The target was a hemerythrin-like domain-containing protein from an unclassified Mesorhizobium.

Target sequence: MARIGTGYGGDTERLASAPGDPLILLRTVHAAKLALCDRLEAIADGLPADVSGSECEAVARAVVPLLENAHRFEESVVFPLCERLYPGSLAVAGSLERLAGEHREDASYGEEVAEALLQVGEARPMPGAEALGFMLRGFFGSLRRHIAFEQDFVAMIAETARLGGR

Starting nanobody, numbered sequentially along the chain: QVQLVESGGGLVQAGGSLRLSCAASGSIFSISSLGWYRQAPGKQRELVAAIFRGSHTSYADSVKGRFTISRDNAKNTVYLQMNSLKPGDTAVYYCNLFPLPLRERYSYWGQGTQVTVSS

Here is the predicted structure of the unmutated complex.
């Protein structure tokens, strides 16, 4: 167990200092969302002709559960931690409320994406390929921007709390 | 079946604004996603804006920040507010169902509404 500067330890509670740390888990959650974005982008890049129905189905079935699980963790573990580090901050509360709102919007959009991907059939050229591409690129673009803001916000909160002694 | 009628086009000076309307008839309007498309002379029809479930919107890069799509379910109407118009926005504008059901992308297109932007 390292006590000074760079170690992980059971007696030190820091946002990024130990295995099982919420910030370490958050990075895993964000990596999973970004991997989903990469799969969606690959589908969009392959339209209209080079698209796998089985990949579309696999991604369609993954989108909603992945977002639900991620949002639950972020809102029940990470966001309360941010609030505890800056109790009473209207700025922190406002940013967390914005992030939670974006979670609900992304969840609704993700449901529509999943429904559309399940409609990808065997007919070629695929009907509605331009529309599907537009939907997919809008979705993964929005999700990537959301993740980037959440990463930066949480990192800033953790770093500022560490530097200020809390 | 849903019928979609475009209106609100016209001649406008560069930098000006215009609001297009897409009036729908039919029972599925409030749950349908819709898109605005445009076709310039000699070019293929392109999708420029869409409104999805959860009131999410998406825009082509060429119009992002200038165009706003919105929906009024009480009036069965989708709007396209076009600001800071450029001569390159000159086209016939169409609305159509988007993206569910995808198969209806083969549906008949209406006559559209002409937008002409002069410099």
């Amino acid at each position: 167990m390292a006590r000074i500067g760079t170690g992980y330890g059971g007696d030190t509670e820091r946002l990024a200092s130990a295995p099982g740390d919420p910030l370490i888990l958050l990075r895993t959650v964000h990596a999973a969302k970004l991997a989903l974005c990469d799969r969606l982008e690959a589908i969009a890049d392959g339209l209209p002709a080079d698209v796998s129905g089985s990949e579309c189905e696999a991604v369609a079935r993954a989108v909603v559960p992945l977002l639900e699980n991620a949002h639950r963790f972020e809102e029940s573990v990470v966001f309360p931690l941010c609030e505890r580090l800056y109790p009473g901050s209207l700025a922190v509360a406002g940013s967390l409320e914005r992030l939670a709102g974006e979670h609900r919007e992304d969840a609704s959009y993700g449901e529509e994406v999943a429904e559309a991907l399940l409609q990808v059939g065997e007919a070629r050229p695929m009907p509605g390929a331009e529309a599907l591409g537009f939907m997919l690129r809008g979705f993964f673009g929005s999700l990537r921007r959301h993740i980037a803001f959440e990463q930066d916000f949480v990192a800033m909160i953790a770093e500022t709390a560490r530097l200020g002694g809390r | 079946q849903v019928q979609l009628v475009e209106s609100g086009g016209g001649l406008v000076q560069a930098g000006g604004s215009l609001r297009l309307s897409c009036a729908a008839s039919g029972s599925i309007f409030s749950i349908s996603s819709l898109g605005w498309y445009r076709q310039a002379p000699g070019k293929q029809r392109e999708l420029v804006a869409a409104i999805f479930r959860g009131s999410h919107t998406s825009y082509a890069d060429s119009v992002k920040g200038r165009f706003t799509i919105s929906r009024d379910n009480a009036k069965n109407t989708v709007y396209l507010q076009m600001n800071s118009l450029k001569p390159g926005d000159t086209a016939v504008y169409y609305c159509n169902l988007f993206p569910l059901p995808l198969r209806e992308r083969y549906s008949y297109w209406g006559q559209g509404t002409q937008v002409t932007v002069s410099s």

All structures and outcomes here were computed, with each verdict resting on a prediction model's interface score and not on an experiment.

## Trial 1: Positions 58 and 106

Ser58Asn and Tyr106Met together gave a much higher predicted affinity than the starting design, and the variant became the parent, the design on which further mutations were made. In CDR2, Ser58 had only rested against target Phe134. Asn58 kept that contact and added a hydrogen bond to the Phe134 backbone, plausibly through the longer reach of its amide. Binder residue 106 had no steady contact in either form, but nearby Leu102 gained one with target Leu132, so either mutation may have contributed.

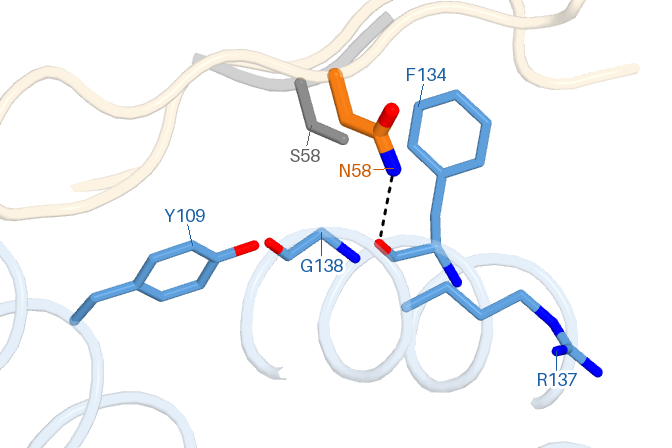
Ser58Asn, with the old side chain in gray, the new in orange, and target Tyr109, Phe134, Arg137 and Gly138 in blue. In every panel, a dashed line is a polar contact in that particular model; some don't hold up in repeat predictions, and the text doesn't count them.

## Trial 2: Positions 56, 58 and 102

With His56Tyr, Asn58Ala and Leu102Asp, predicted affinity fell far below the parent's. Tyr56 kept the histidine's hydrogen bond to target Asp106 but lost the one to Ser142, and Ala58 could not bond to the target's Phe134 backbone. Asp102 gave up the leucine's contacts with target Ala116, Gly128 and Leu132, a nonpolar patch probably ill suited to a carboxylate.

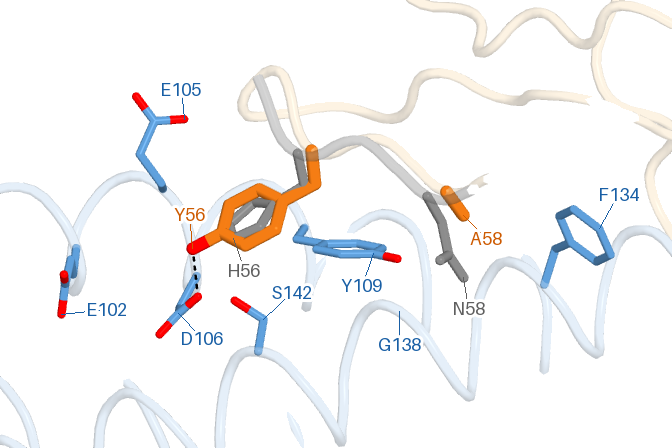
His56Tyr and Asn58Ala, with target Glu105, Asp106, Tyr109, Phe134 and Ser142.

## Trial 3: Positions 53 and 98

Arg53Glu with Phe98Val was predicted to destabilize the complex greatly, and the binder could not be placed reliably. In the parent, Arg53 formed a salt bridge with target Glu115 and lay against Ser108 and Glu112, while Phe98 covered target Ala131 and Met135. Repulsion among glutamates was a plausible cause, though the smaller valine may also have cost packing.

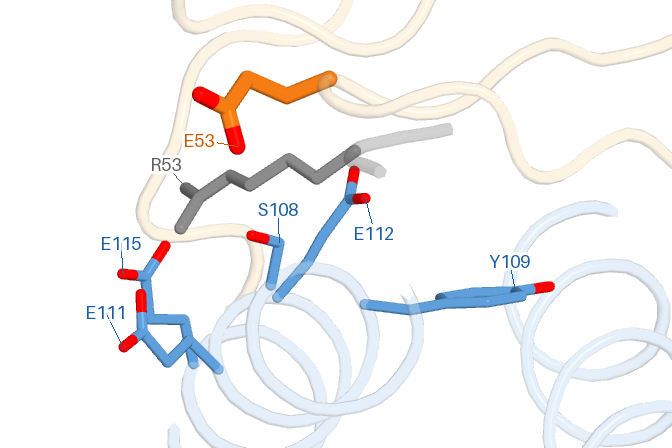
Arg53Glu, laid onto the parent's pose beside target Ser108, Glu112 and Glu115.

## Trial 4: Positions 58 and 103

The variant carrying Asn58Gly and Arg103Asn was far inferior by the score. Glycine removed the amide that had bonded to the backbone of target Phe134, and asparagine shortened a side chain that had reached target Gln119. No dependable model of the complex emerged to show which mattered more.

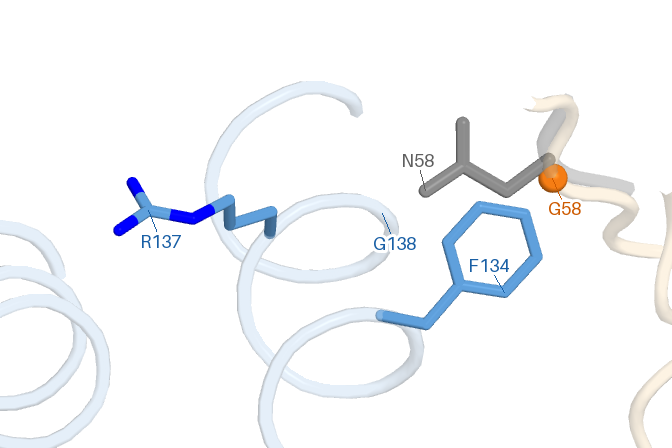
Asn58Gly, with target Phe134, Arg137 and Gly138.

## Trial 5: Positions 33 and 56

Predicted affinity decreased with Ser33Gly and His56Phe. Gly33, in CDR1, lost the serine's hydrogen bond to target Glu112. Phe56, lacking ring nitrogens, lost the bonds to target Asp106 and Ser142 and settled against Tyr109, Met135, Gly138 and Phe139. The binder shifted, parting its Phe52 from target Tyr109 and Phe134 and its Arg53 from target Ser108. The lost hydrogen bonds may have held the two surfaces in register.

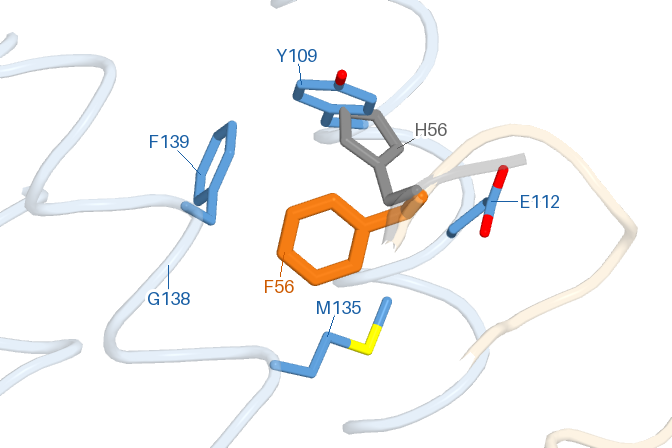
His56Phe near target Tyr109, Met135, Gly138 and Phe139, with the parent laid onto the new pose.

## Trial 6: Positions 52 and 58

Phe52Leu and Asn58Thr left predicted affinity much lower and the binding geometry uncertain. The parent's Phe52, in CDR2, lay among target Tyr109, Glu112, Phe134 and Met135. Leucine probably filled this site less well than a flat ring, and threonine may have been too short to reproduce the hydrogen bond of Asn58.

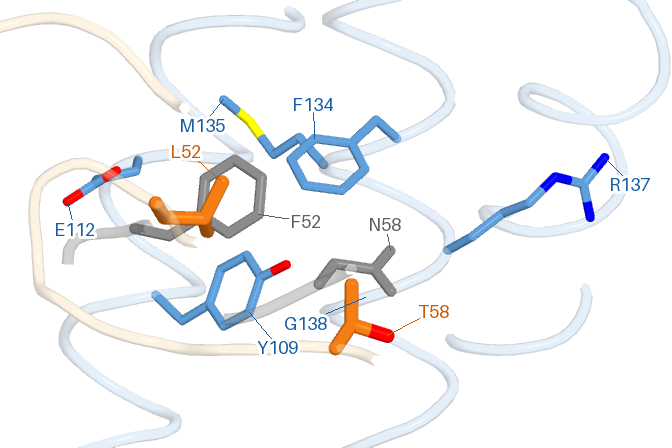
Phe52Leu and Asn58Thr, with target Tyr109, Glu112, Phe134 and Met135.

## Trial 7: Positions 32, 52 and 56

When Ser32Arg, Phe52Leu and His56Lys were combined, predicted affinity fell steeply. Ser32 had only grazed target Glu112, whereas the binder's Phe52 and His56 both leaned on target Tyr109. Losing both rings was a likely burden, but the modelled complex was too uncertain to confirm it.

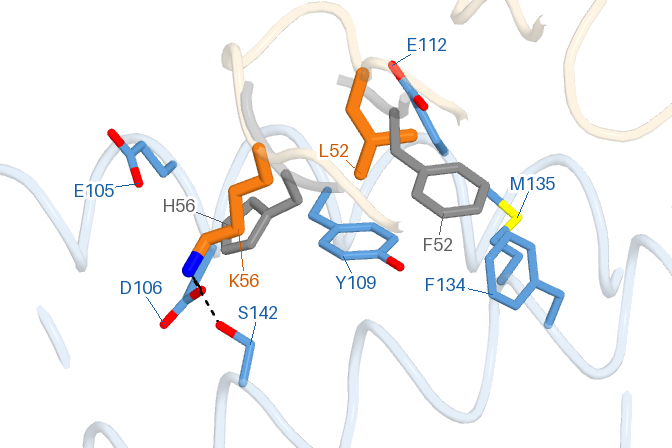
His56Lys and Phe52Leu, with target Glu105, Asp106, Tyr109 and Phe134.

## Trial 8: Positions 52 and 103

The pair Phe52Pro and Arg103Ser was far inferior to the parent by the score and gave no trustworthy placement. Proline removed the ring that had spanned target Tyr109, Phe134 and Met135, and may also have distorted CDR2. Serine was probably too short to replace the arginine against target Gln119.

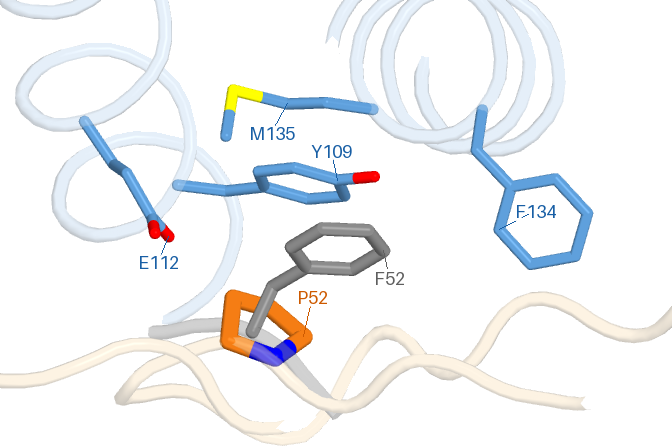
Phe52Pro, superposed on the parent's pose with target Tyr109, Glu112, Phe134 and Met135.

## Trial 9: Positions 56 and 103

His56Glu and Arg103Asn were predicted to destabilize the complex severely. No reliable arrangement was found, but His56 had sat beside target Glu105 and Asp106, where another negative charge would be expected to meet repulsion. Arg103Asn, which again shortened the side chain facing target Gln119, could have shared the responsibility.

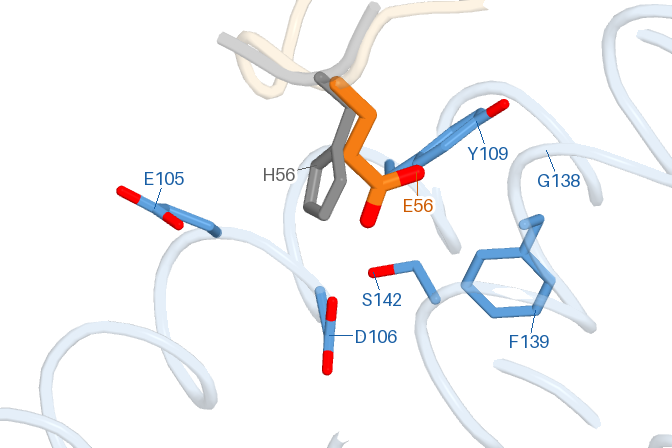
His56Glu, laid onto the parent's pose near target Glu105, Asp106, Tyr109 and Ser142.

## Trial 10: Positions 52 and 53

After Phe52Pro and Arg53Ile, predicted affinity decreased sharply, and the binder's position was unresolved. The pair removed both the aromatic ring against target Tyr109 and Met135 and the positive charge paired with target Glu115. Neither new side chain could supply the same chemistry.

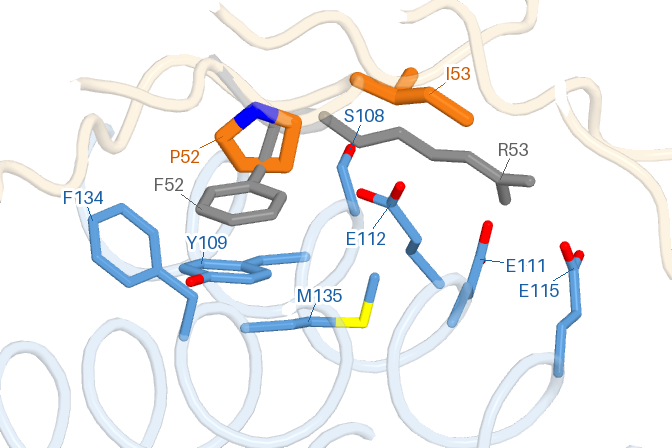
Arg53Ile and Phe52Pro, overlaid on the parent's pose with target Tyr109, Glu112, Glu115 and Met135.

## Trial 11: Positions 32 and 33

Ser32Ile with Ser33Arg gave a much lower predicted affinity and no well-defined complex. Ser32 had been marginal to the interface, but Ser33 had hydrogen-bonded to target Glu112. Although arginine complements glutamate in charge, it may have been too large for the space the serine occupied.

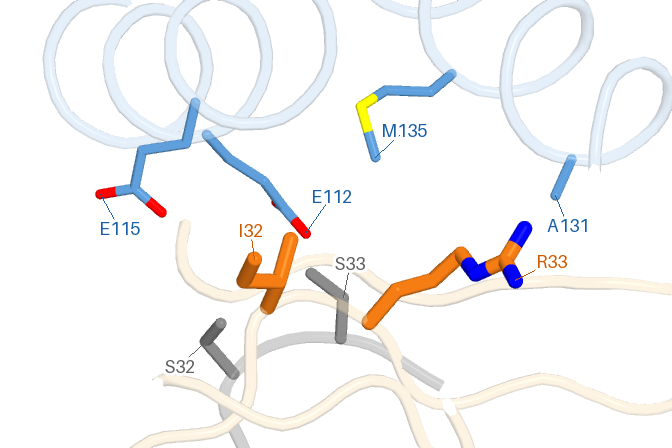
Ser33Arg and Ser32Ile, laid onto the parent's pose beside target Glu112, Glu115, Ala131 and Met135.

## Trial 12: Positions 56 and 102

Predicted affinity fell with His56Phe and Leu102Phe. Phe56 stayed against target Glu105, Asp106, Tyr109 and Ser142 but made none of the histidine's hydrogen bonds. Phe102 touched target Gln119 instead of the leucine's patch of Ala116, Gly128 and Leu132. The new packing apparently did not make up for what was lost.

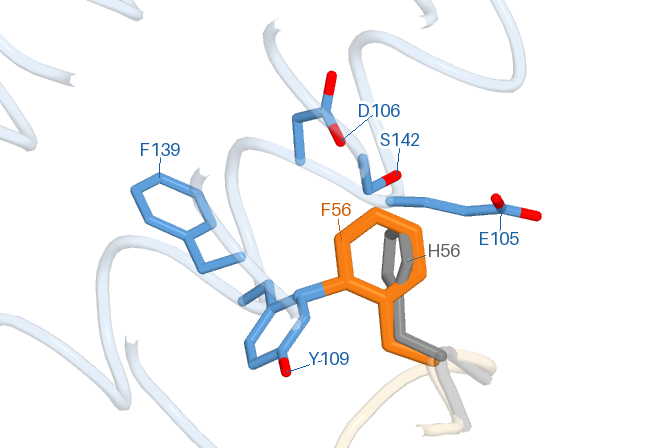
His56Phe, with target Glu105, Asp106, Tyr109 and Ser142.

## Trial 13: Positions 58 and 98

Asn58Pro and Phe98Tyr produced a design far inferior by the score, with no credible binding mode. Proline could not donate the asparagine's hydrogen bond to target Phe134 and may have strained the binder's backbone. Tyrosine added a hydroxyl to a ring that had faced nonpolar target Ala131 and Met135, perhaps leaving it without a partner.

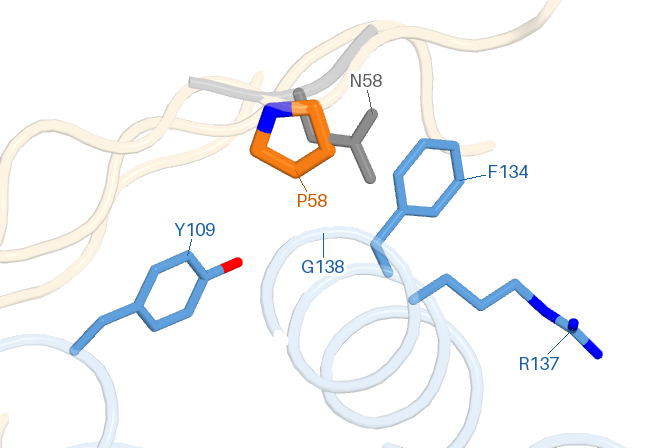
Asn58Pro, with target Tyr109, Phe134, Arg137 and Gly138.

## Trial 14: Positions 100, 102 and 103

With Leu100Arg, Leu102Gly and Arg103Gly, all in CDR3, predicted affinity rose, and the variant became the parent. Leu100 had only brushed target Gln119, whereas Arg100 lay against it and formed a hydrogen bond. Gly102 exchanged the leucine's packing for a backbone-to-backbone hydrogen bond with the same glutamine, while Gly103 made no steady contact.

The binder's Pro99 also gained contact with target Ala131, and its Pro101 with target Ala116 and Val120. The glycines may have let the loop settle differently, although no mutation was tested alone.

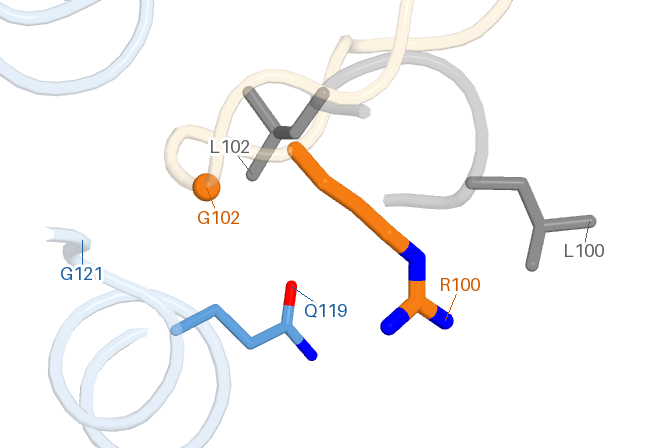
Leu102Gly and Leu100Arg near target Gln119 and Gly121, with the previous parent laid onto the new pose.

## Trial 15: Positions 58, 98 and 101

Asn58Met, Phe98Val and Pro101Tyr were predicted to destabilize the complex strongly relative to the new parent. The binder moved to a different surface, with Met58 against target Ala91 and Phe153, Val98 skimming target Ala155 and Met156, and Tyr101 on target Arg27. The move probably reflected a poorer fit at the original site, where Asn58 had bonded to target Phe134 and Pro101 had nestled among target Ala116, Gln119, Val120, Met126 and Leu132.

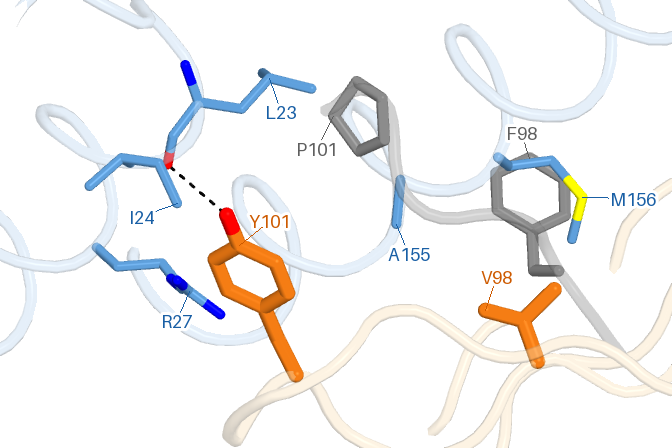
Pro101Tyr and Phe98Val near target Arg27, Ala155 and Met156, with the parent laid onto the new pose.

## Trial 16: Positions 59 and 98

Predicted affinity increased with Tyr59Trp and Phe98Leu, and both were kept. Trp59, like the tyrosine, made only glancing contact with target Phe134. Leu98 retained target Ala131 but lost Phe134 and Met135. The binder's Pro99 gained target Gly128, while its Pro101 lost target Leu132. These contacts did not readily explain the gain.

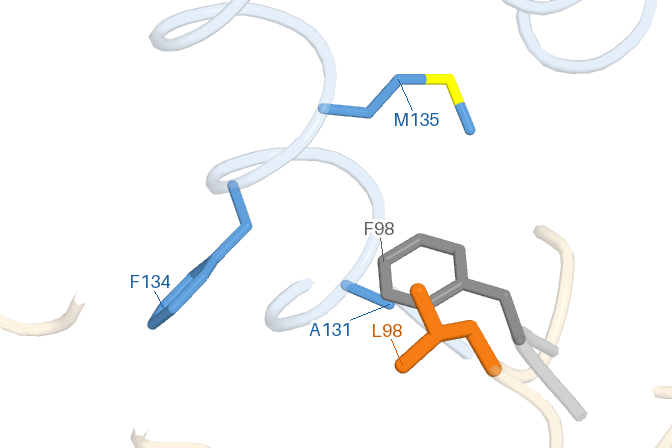
Phe98Leu, with target Ala131, Phe134 and Met135.

## What the predictions favored

The best design came from trial 16 and was far superior to the start by the score. It carried Ser58Asn, Tyr59Trp, Phe98Leu, Leu100Arg, Leu102Gly, Arg103Gly and Tyr106Met, and its interface was predicted with confidence.

Final sequence: QVQLVESGGGLVQAGGSLRLSCAASGSIFSISSLGWYRQAPGKQRELVAAIFRGSHTNWADSVKGRFTISRDNAKNTVYLQMNSLKPGDTAVYYCNLLPRPGGERMSYWGQGTQVTVSS

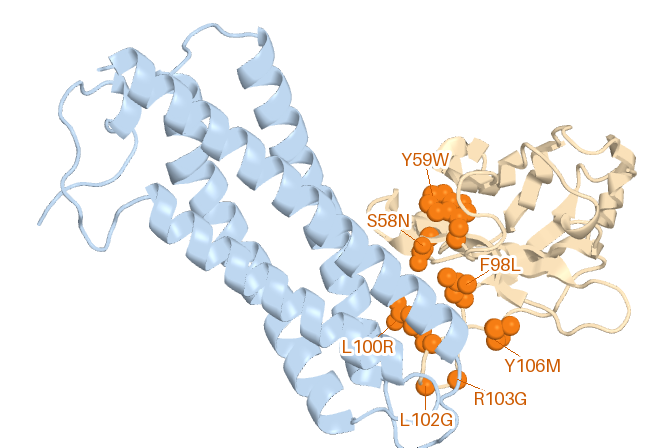
The final complex, with the target in pale blue, the binder in pale orange and the side chains that differ from the start as orange spheres.

Along the target's acidic helical face, the predictions favored hydrogen-bond donors and well-placed positive charges. In the final model, binder Ser33 bonded to target Glu112, and binder His56 to target Asp106. Binder Arg53 formed a salt bridge with target Glu115, and binder Arg100 with both glutamates. The neighboring hydrophobic surface suited an aromatic ring at binder position 52, between target Tyr109, Phe134 and Met135. Framework Leu47 also packed against target Phe134, while the amide of binder Asn58 bonded to that residue's backbone.

In CDR3, the favored arrangement placed nonpolar Leu98, Pro99 and Pro101 over target Ala116, Val120, Met126 and Ala131. Glycines followed at 102 and 103, and the binder's Arg100 and Glu104 hydrogen-bonded to target Gln119.

Because mutations always came in groups, warnings about single positions remain inferences. The predictions disfavored variants that put acidic side chains at binder positions 53, 56 or 102, proline at 52 or 58, or valine or tyrosine at 98. They also disfavored every variant that replaced Ser33, Phe52, Arg53, His56 or Asn58.